# Nanobody designs against a TrmB N-terminal domain

The target was the transcription regulator TrmB N-terminal domain-containing protein from the TACK group.

Target sequence: MAKAANIKRKIQEEELLQILKEKGPLTRTELMEITGVPRTTLYDKLVKLILKGKVRKVPVKGNGRGRPKVYYEVVS

Starting nanobody, numbered sequentially along the chain: QVKLQESGGGLVQPGGSLRLSCASSVPLSSLSRLGWYRQAPGKQRELVAGISRRGYTNYADSVKGRFTISRDDAKNTVFLQMNSLTTEDTAVYYCNALLISGGYADDYWGQGTQVTVSS

Predicted structure:
Amino acid sequence: MAKAANIKRKIQEEELLQILKEKGPLTRTELMEITGVPRTTLYDKLVKLILKGKVRKVPVKGNGRGRPKVYYEVVS
Amino acid sequence: QVKLQESGGGLVQPGGSLRLSCASSVPLSSLSRLGWYRQAPGKQRELVAGISRRGYTNYADSVKGRFTISRDDAKNTVFLQMNSLTTEDTAVYYCNALLISGGYADDYWGQGTQVTVSS
């Protein structure tokens, strides 16, 4: 069963960073599937990690279709 | 250019097992992530299993404990061992490779292999 109440699992920035270190690169959708954390909460944590220089966005090359696809990966 | 070739699909009875293989035209170590996805008729393609360059795995909830992704870097091959199959596992299974280079990601896909679970 997915998320029953929309008051969903929370995640710490460090836990999210560790998931990306181990299993990344991952899209936000894939992070949702792995963690059960809502998209908006994941976005908020990812933005903080990006601002700290720990994570970067990697866009998919050359598709141009209407659905943007972005991977998140740790900065090495 | 990464080319991926799946094999091992077929017809199997419920409770049975299959092992899918995906051969890569490049060393697996040159790829950022590998995975298996599946698509049943009328449904969106969904993640089944992924394996990172470092060897860490992840699985969709629906397959945890039944499916195992693995890689053999010497053979440039990624595998999906599928056990305890049910009719709900019927789908075309696609191998995926992710390459990140120059600040961009490229997704590469195989042609797909049909898995049909039916009595």
């Amino acid at each position: 069963m997915a998320k029953a109440a929309n008051i969903k699992r929370k995640i710490q920035e460090e836990e999210l960073l560790q998931i990306l270190k181990e299993k990344g690169p991952l899209t936000r959708t894939e992070l949702m599937e792995i963690t059960g954390v809502p998209r908006t909460t994941l976005y908020d944590k990812l933005v903080k990690l990006i601002l700290k220089g720990k994570v970067r966005k990697v866009p998919v090359k050359g598709n141009g279709r209407g659905r943007p696809k972005v991977y998140y990966e740790v900065v090495s | 250019q990464v080319k991926l070739q799946e094999s091992g699909g077929g017809l199997v009875q419920p409770g049975g097992s299959l092992r899918l293989s995906c051969a890569s035209s490049v060393p697996l170590s040159s790829l950022s992530r590998l995975g298996w996805y599946r698509q049943a008729p009328g449904k969106q393609r969904e993640l089944v299993a992924g394996i990172s360059r470092r060897g860490y795995t992840n699985y969709a909830d629906s397959v945890k404990g039944r499916f195992t992704i693995s890689r053999d870097d010497a053979k440039n091959t990624v595998f999906l061992q599928m056990n305890s199959l049910t009719t709900e596992d019927t789908a075309v299974y696609y191998c995926n490779a992710l390459l990140i280079s120059g600040g961009y990601a490229d997704d590469y896909w195989g042609q797909g292999t049909q898995v049909t679970v039916s009595s």

All structures and binding effects here were computed, and none is an experimental finding.

## 1. Position 33

What serine in place of Arg33 did, basically, was reduce predicted binding. This CDR1 arginine had hydrogen-bonded to the target's Pro25 backbone and formed a salt bridge with its Glu30. The mutant could not be placed reliably, but a short, neutral serine presumably could not replace those links. The starting design remained the template.

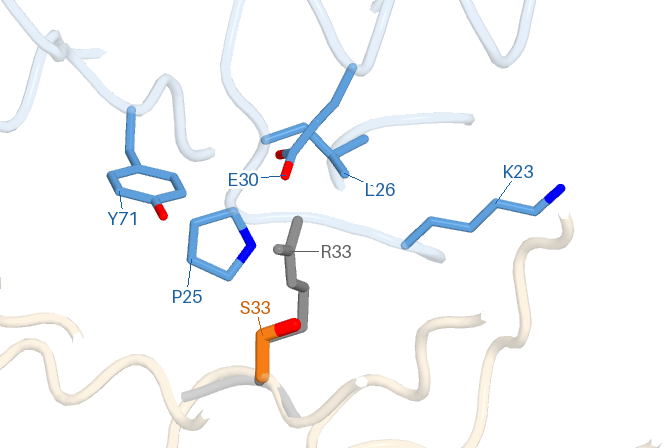
Serine (orange) in place of Arg33 (gray), overlaid on the template's pose, with target residues including Pro25 and Glu30 in blue. These views use one predicted model apiece and draw its polar contacts as dashes; a bond that most other predictions lack is treated as absent in the text.

## 2. Position 32

With alanine in place of Ser32, the binder was predicted to grip the target about the same. Both CDR1 side chains rested against target Pro25, suggesting that the hydroxyl added little. The template was unchanged.

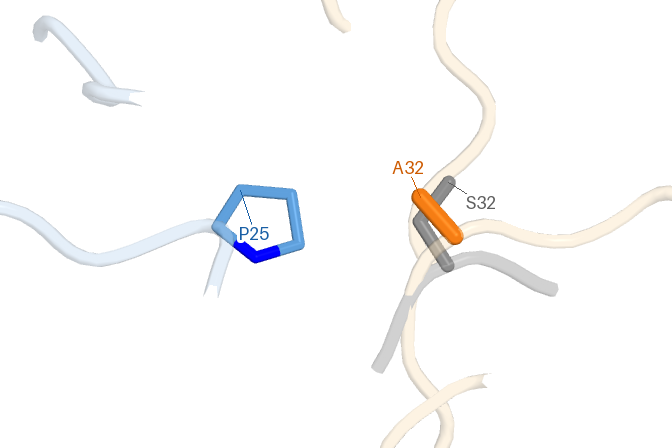
Alanine in place of Ser32, beside target Pro25.

## 3. Positions 56 and 105

Asparagine in place of Tyr56 and valine in place of Ala105 had a null predicted effect together, and neither was kept. In CDR2, Asn56 still touched target Glu22 and added a hydrogen bond to its backbone. In CDR3, Val105 preserved the backbone hydrogen bonds to target Pro59 and Lys61 and extended its packing to Val58.

Possibly offsetting these gains, binder Ser52, Leu98 and Ile100 each lost a packing contact, and binder Glu46 came near the like-charged target Glu33.

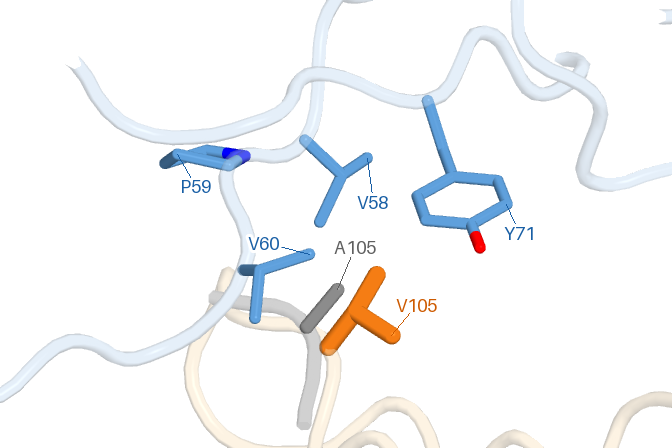
Valine in place of Ala105, with target Val58, Pro59, Val60 and Tyr71.

## 4. Position 32

Threonine in place of Ser32 was expected to leave affinity intact. It lay against target Pro25 as serine had, while binder Ser52 lost its packing with target Lys23. The extra methyl group brought no evident benefit and was not adopted.

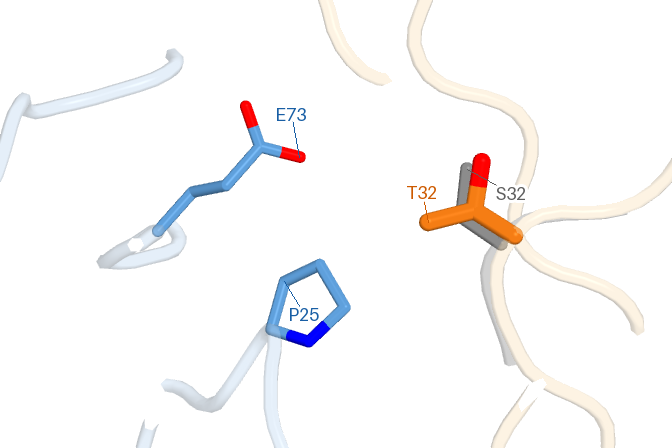
Threonine in place of Ser32, with target Pro25 and Glu73.

## 5. Position 32

Histidine in place of Ser32 basically left modelled binding as it was. The ring met target Pro25, and binder Ile100 lost touch with target Glu73. The site seemed to accept varied sizes without rewarding any, and serine stayed.

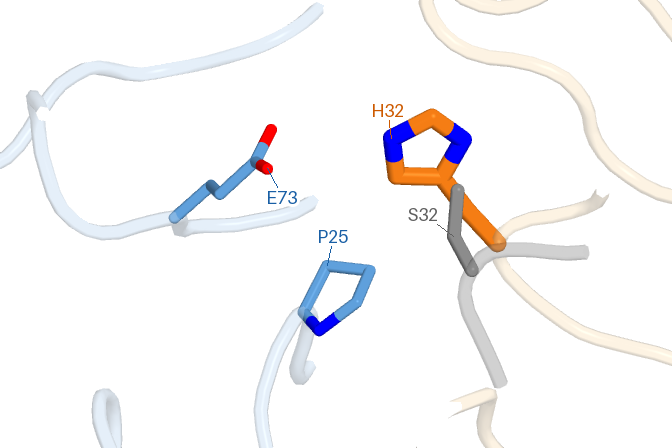
Histidine in place of Ser32, with target Pro25 and Glu73.

## 6. Position 30

With arginine in place of Ser30, the predicted grip was about the same. Neither CDR1 residue made lasting contact with the target, so the new charge apparently had no partner. The template stood.

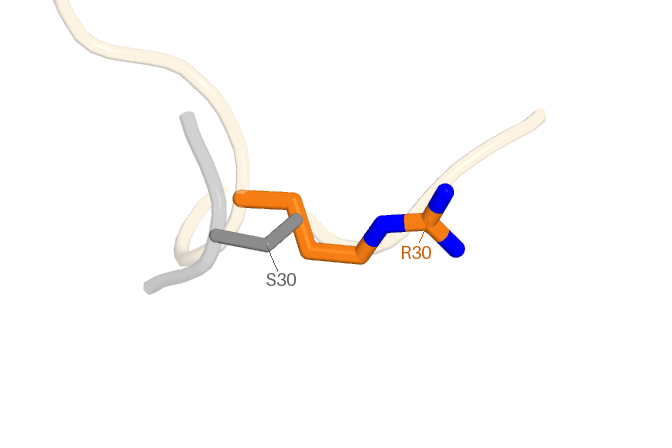
Arginine in place of Ser30, with no target residue near enough to show.

## 7. Position 58

The computed effect of phenylalanine in place of Asn58 was strongly favorable. The CDR2 asparagine had touched only target Ile34, whereas the ring lay against Lys23, Leu26 and Ile34. Two aliphatic side chains and a lysine's hydrocarbon stem offer a greasy surface, which probably suited an aromatic ring better than a small amide. Although binder Ile100 lost contact with target Glu73, this design became the template.

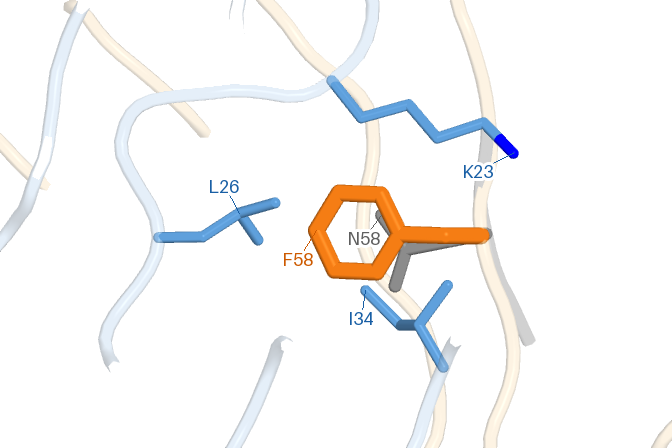
Phenylalanine in place of Asn58, with target Lys23, Leu26 and Ile34.

## 8. Positions 56 and 104

Asparagine in place of Tyr56, with serine in place of Tyr104, was expected to lower affinity sharply, and the pair was dropped. Tyr56 had leaned on target Glu22, and CDR3's Tyr104 on target Pro59 and Lys61. No dependable pose emerged. Removing both rings at once may have cost too much, but neither mutation could be singled out.

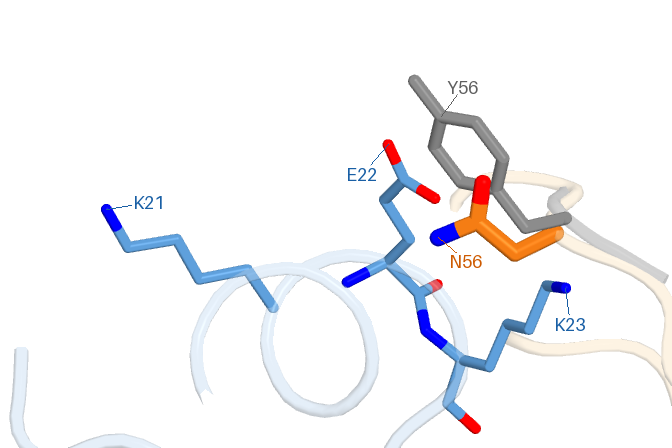
Asparagine in place of Tyr56, overlaid on the template's pose near target Lys21, Glu22 and Lys23.

## 9. Position 56

What glutamate in place of Tyr56 did was weaken predicted binding. It still packed against target Glu22, but now brought two negative charges together. Repulsion and the loss of the broad ring could both have contributed. Tyrosine was retained.

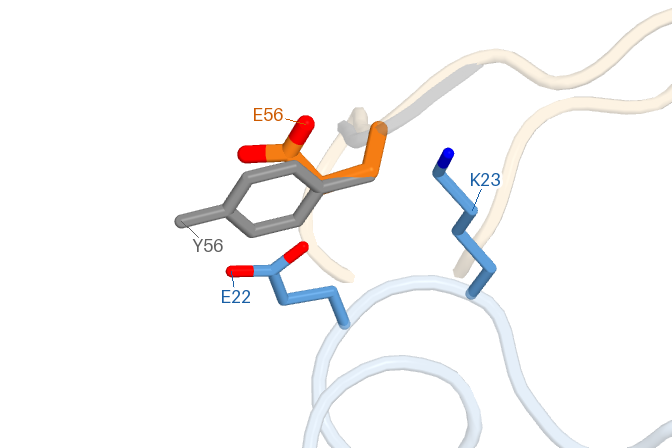
Glutamate in place of Tyr56, with target Glu22 and Lys23.

## 10. Positions 98 and 106

With lysine in place of Leu98 and serine in place of Asp106, both in CDR3, the predicted grip was far worse, and the template was kept. Leu98 had nestled against target Pro25 and Tyr71, while Asp106 only grazed target Lys61 in this template. The mutant's placement was uncertain. A charge on that largely nonpolar patch seemed the likelier problem, though it was not tested alone.

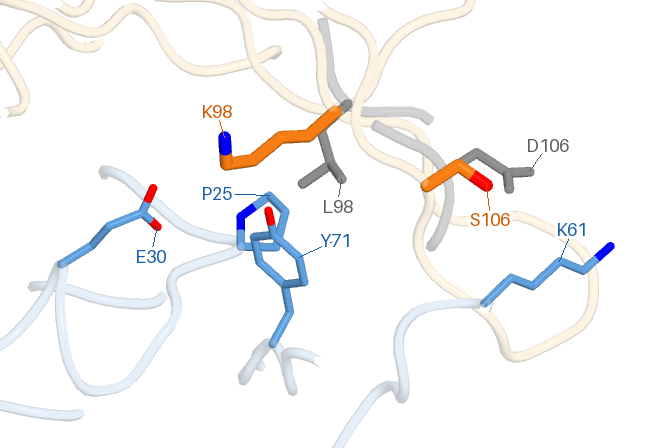
Lysine in place of Leu98 and serine in place of Asp106, with target Pro25, Glu30, Lys61 and Tyr71.

## 11. Positions 56 and 107

Glutamate in place of Tyr56 and alanine in place of Asp107 had an unfavorable computed effect and were discarded. Glu56 still touched target Glu22. CDR3's Asp107 had made a salt bridge to target Lys69 and a hydrogen bond to Tyr71, but alanine held no stable contact. Packing by binder Leu98 and Ala105 also thinned. Since Glu56 alone had already lowered predicted binding, alanine's share was unclear.

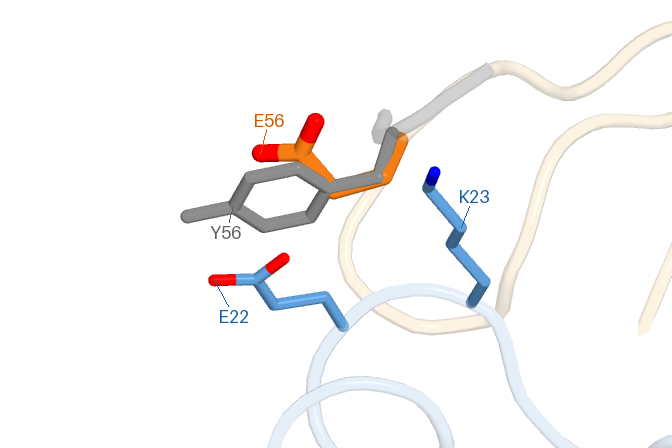
Glutamate in place of Tyr56, near target Glu22 and Lys23.

## 12. Positions 58 and 100

Glutamate in place of Phe58, with histidine in place of Ile100, was expected to cut affinity greatly, so neither was carried forward. Phe58 had covered target Lys23, Leu26 and Ile34, and CDR3's Ile100 had sat against target Pro25 and Val58. The complex could not be modelled with confidence, plausibly because two hydrophobic contacts had been handed to polar side chains.

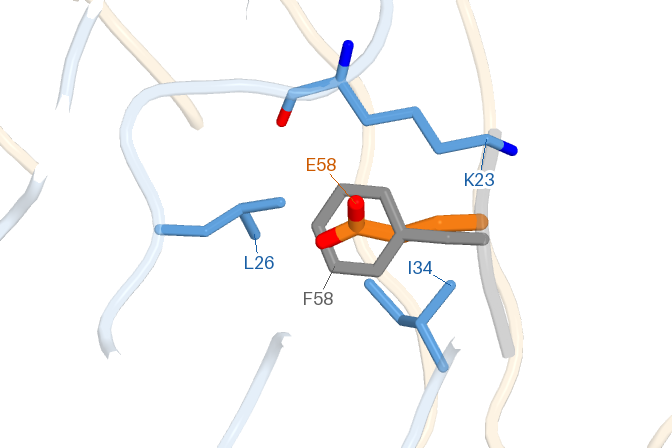
Glutamate in place of Phe58, with target Lys23, Leu26 and Ile34.

## 13. Positions 104 and 107

Serine in place of Tyr104 and glutamate in place of Asp107 together boosted predicted binding, and this design became the template. Ser104 still touched target Pro59 and Lys61. Glu107, one carbon longer than aspartate, kept the links to target Lys69 and Tyr71 and added packing against Val60 and Lys69. Binder Asp106 formed a salt bridge with target Lys61, while binder Ala105 lost contact with target Tyr71.

The longer reach may have helped, but the credit belonged to the pair. Ser104 had also been present in design 8, so its effect appeared to depend on the accompanying mutation.

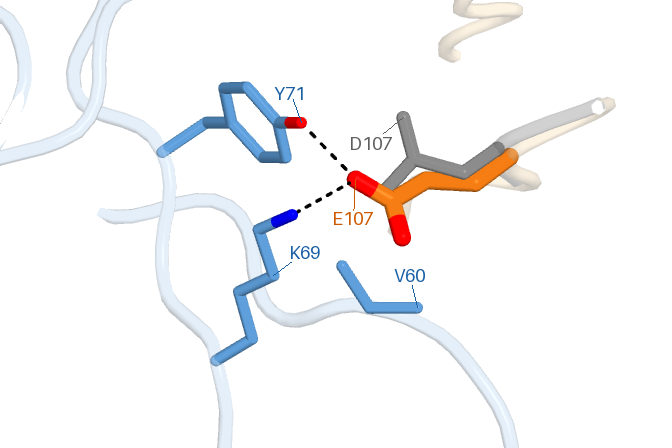
Glutamate in place of Asp107, with target Val60, Lys69 and Tyr71.

## 14. Position 56

With glutamine in place of Tyr56, the modelled grip was worse. Glutamine still met target Glu22, and binder Leu47 newly touched target Glu30, so the contacts did not explain the decline. Because glutamine is neutral, repulsion could not account for every loss at this position. Tyrosine stayed.

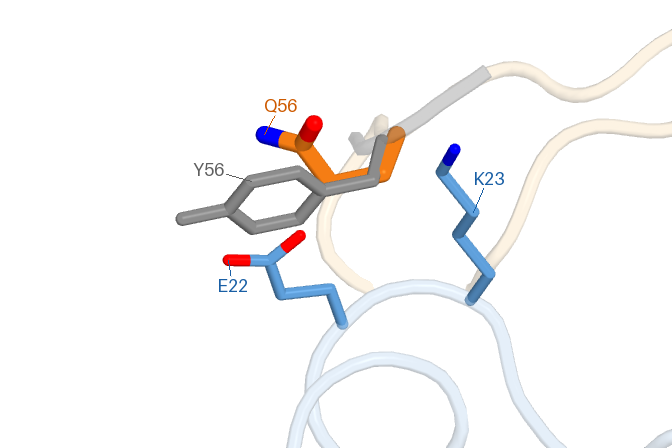
Glutamine in place of Tyr56, with target Glu22 and Lys23.

## 15. Position 98

The predicted effect of valine in place of Leu98 was favorable. Valine kept the contact with target Tyr71 and gave up the one with Pro25. Meanwhile, binder Ser32 regained target Pro25 and binder Ala105 regained target Tyr71. The smaller hydrophobic side chain may have let the surrounding loops settle closer. This design became the template.

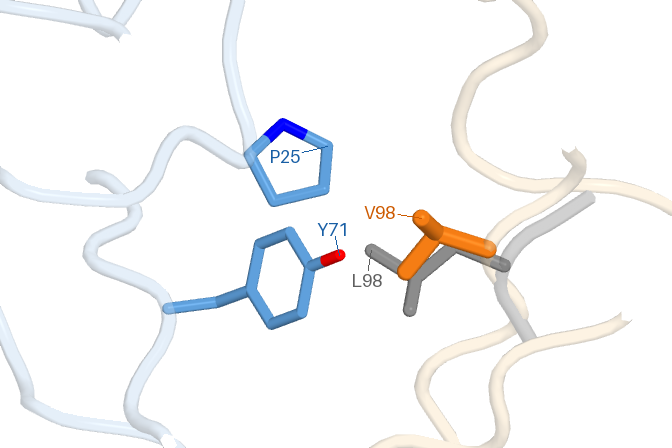
Valine in place of Leu98, with target Pro25 and Tyr71.

## 16. Positions 52 and 107

Lysine in place of Ser52, with phenylalanine in place of Glu107, was expected to lower affinity steeply, and both were set aside. CDR2's Ser52 had hydrogen-bonded to the target's Glu22 backbone and touched its Lys23, where a long, positive side chain might fit poorly. Phenylalanine could not reproduce Glu107's polar bonds to target Lys69 and Tyr71. No trustworthy pose was found, and either mutation could have been responsible.

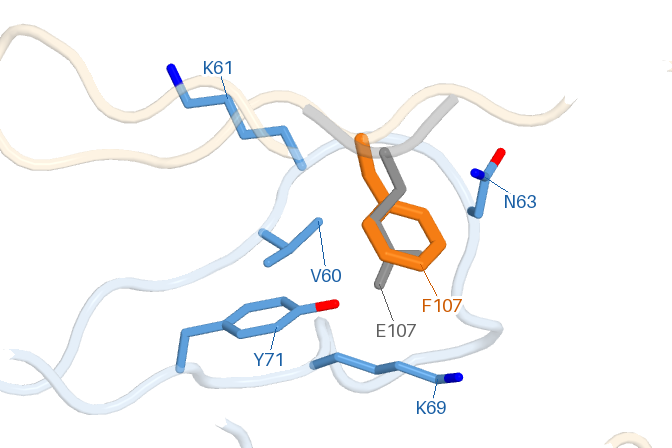
Phenylalanine in place of Glu107, with target residues including Val60, Lys69 and Tyr71.

## 17. Position 56

Lysine in place of Tyr56 left predicted binding essentially where it was. It packed against target Glu22 without forming a salt bridge, despite the opposite charge. Its long stem may have stood in for the ring, but the contacts did not show why it fared better than glutamine. The template was unchanged.

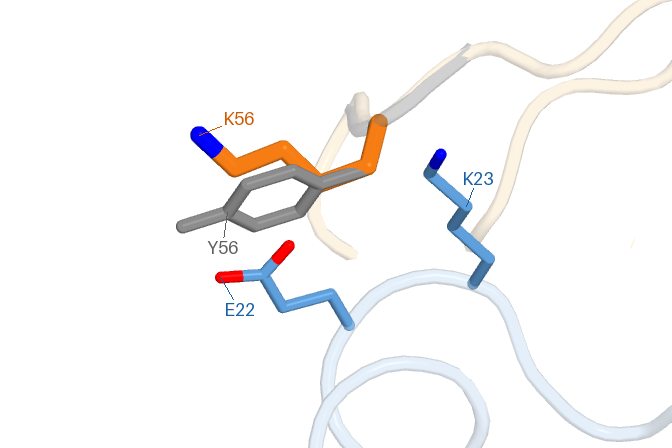
Lysine in place of Tyr56, with target Glu22 and Lys23.

## 18. Position 57

With serine in place of Thr57, the computed grip was about the same. Both CDR2 residues merely brushed target Lys23, so the methyl group probably mattered little. Threonine was retained.

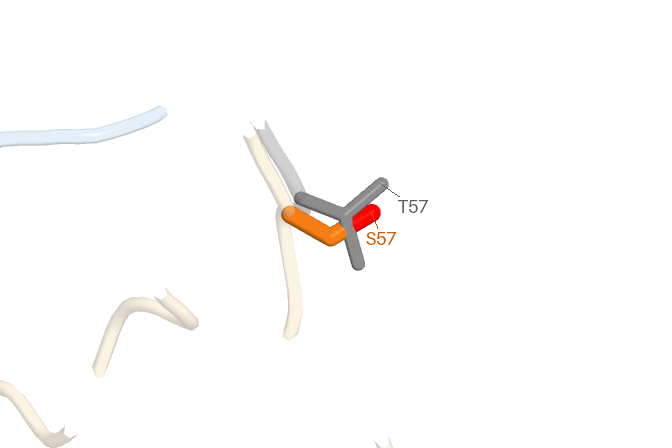
Serine in place of Thr57, with no target residue near enough to show.

## 19. Position 106

The predicted effect of lysine in place of Asp106 was null, and aspartate stayed. It had packed against target Lys61 and formed a salt bridge with it, whereas lysine made no persistent contact. That bridge therefore seemed to contribute little.

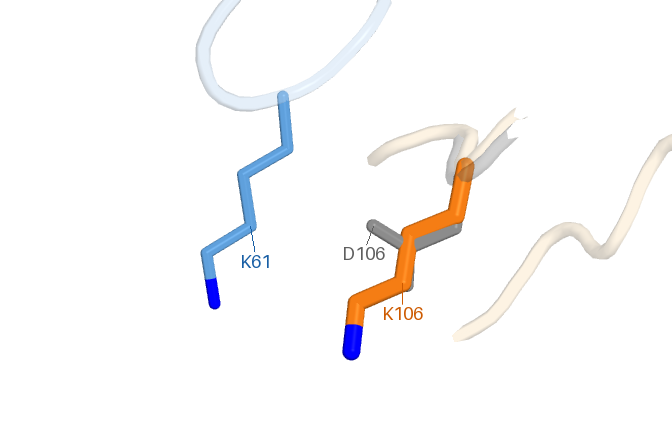
Lysine in place of Asp106, with target Lys61.

## The final design and what the predictions favor

The best design was design 15: QVKLQESGGGLVQPGGSLRLSCASSVPLSSLSRLGWYRQAPGKQRELVAGISRRGYTFYADSVKGRFTISRDDAKNTVFLQMNSLTTEDTAVYYCNAVLISGGSADEYWGQGTQVTVSS

It carried phenylalanine in place of Asn58, valine in place of Leu98, serine in place of Tyr104 and glutamate in place of Asp107. Its interface was modelled confidently, and its predicted binding was far better than at the start.

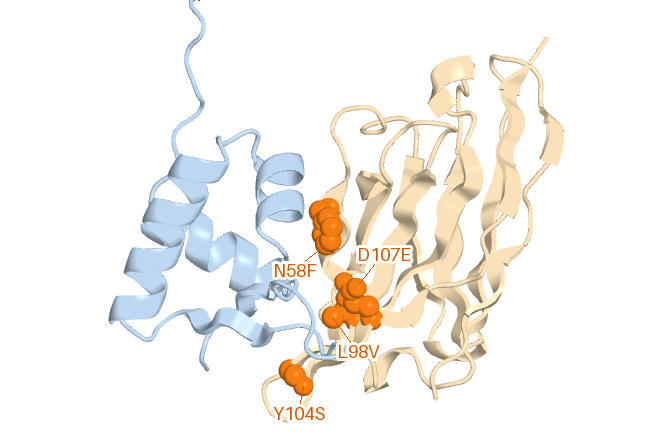
The final complex, with the target pale blue, the binder pale orange and the mutated side chains as orange spheres.

Above all, the predictions favored an aromatic ring at binder position 58, covering target Lys23, Leu26 and Ile34. They also favored a compact hydrophobic residue at 98 against target Tyr71, and arginine at 33 to reach target Pro25 and Glu30. Glutamate at 107, paired with serine at 104, suited target Val60, Lys69 and Tyr71. Tyrosine or lysine served at 56.

Other binder contacts persisted without being tested in isolation. Tyr37 hydrogen-bonded to target Glu30, Ser52 and Arg54 to the target backbone at Glu22 and Lys21, and the Ala105 backbone to target Pro59 and Lys61. Ile100 packed against target Pro25 and Val58. Binder positions 30, 32, 57 and 106 tolerated the single mutations tried.

The predictions argued against serine at 33 and glutamate or glutamine at 56. With less certainty, because these came in pairs, they also disfavored charged or polar residues at 58, 98 and 100, lysine at 52, and removing the acid at 107.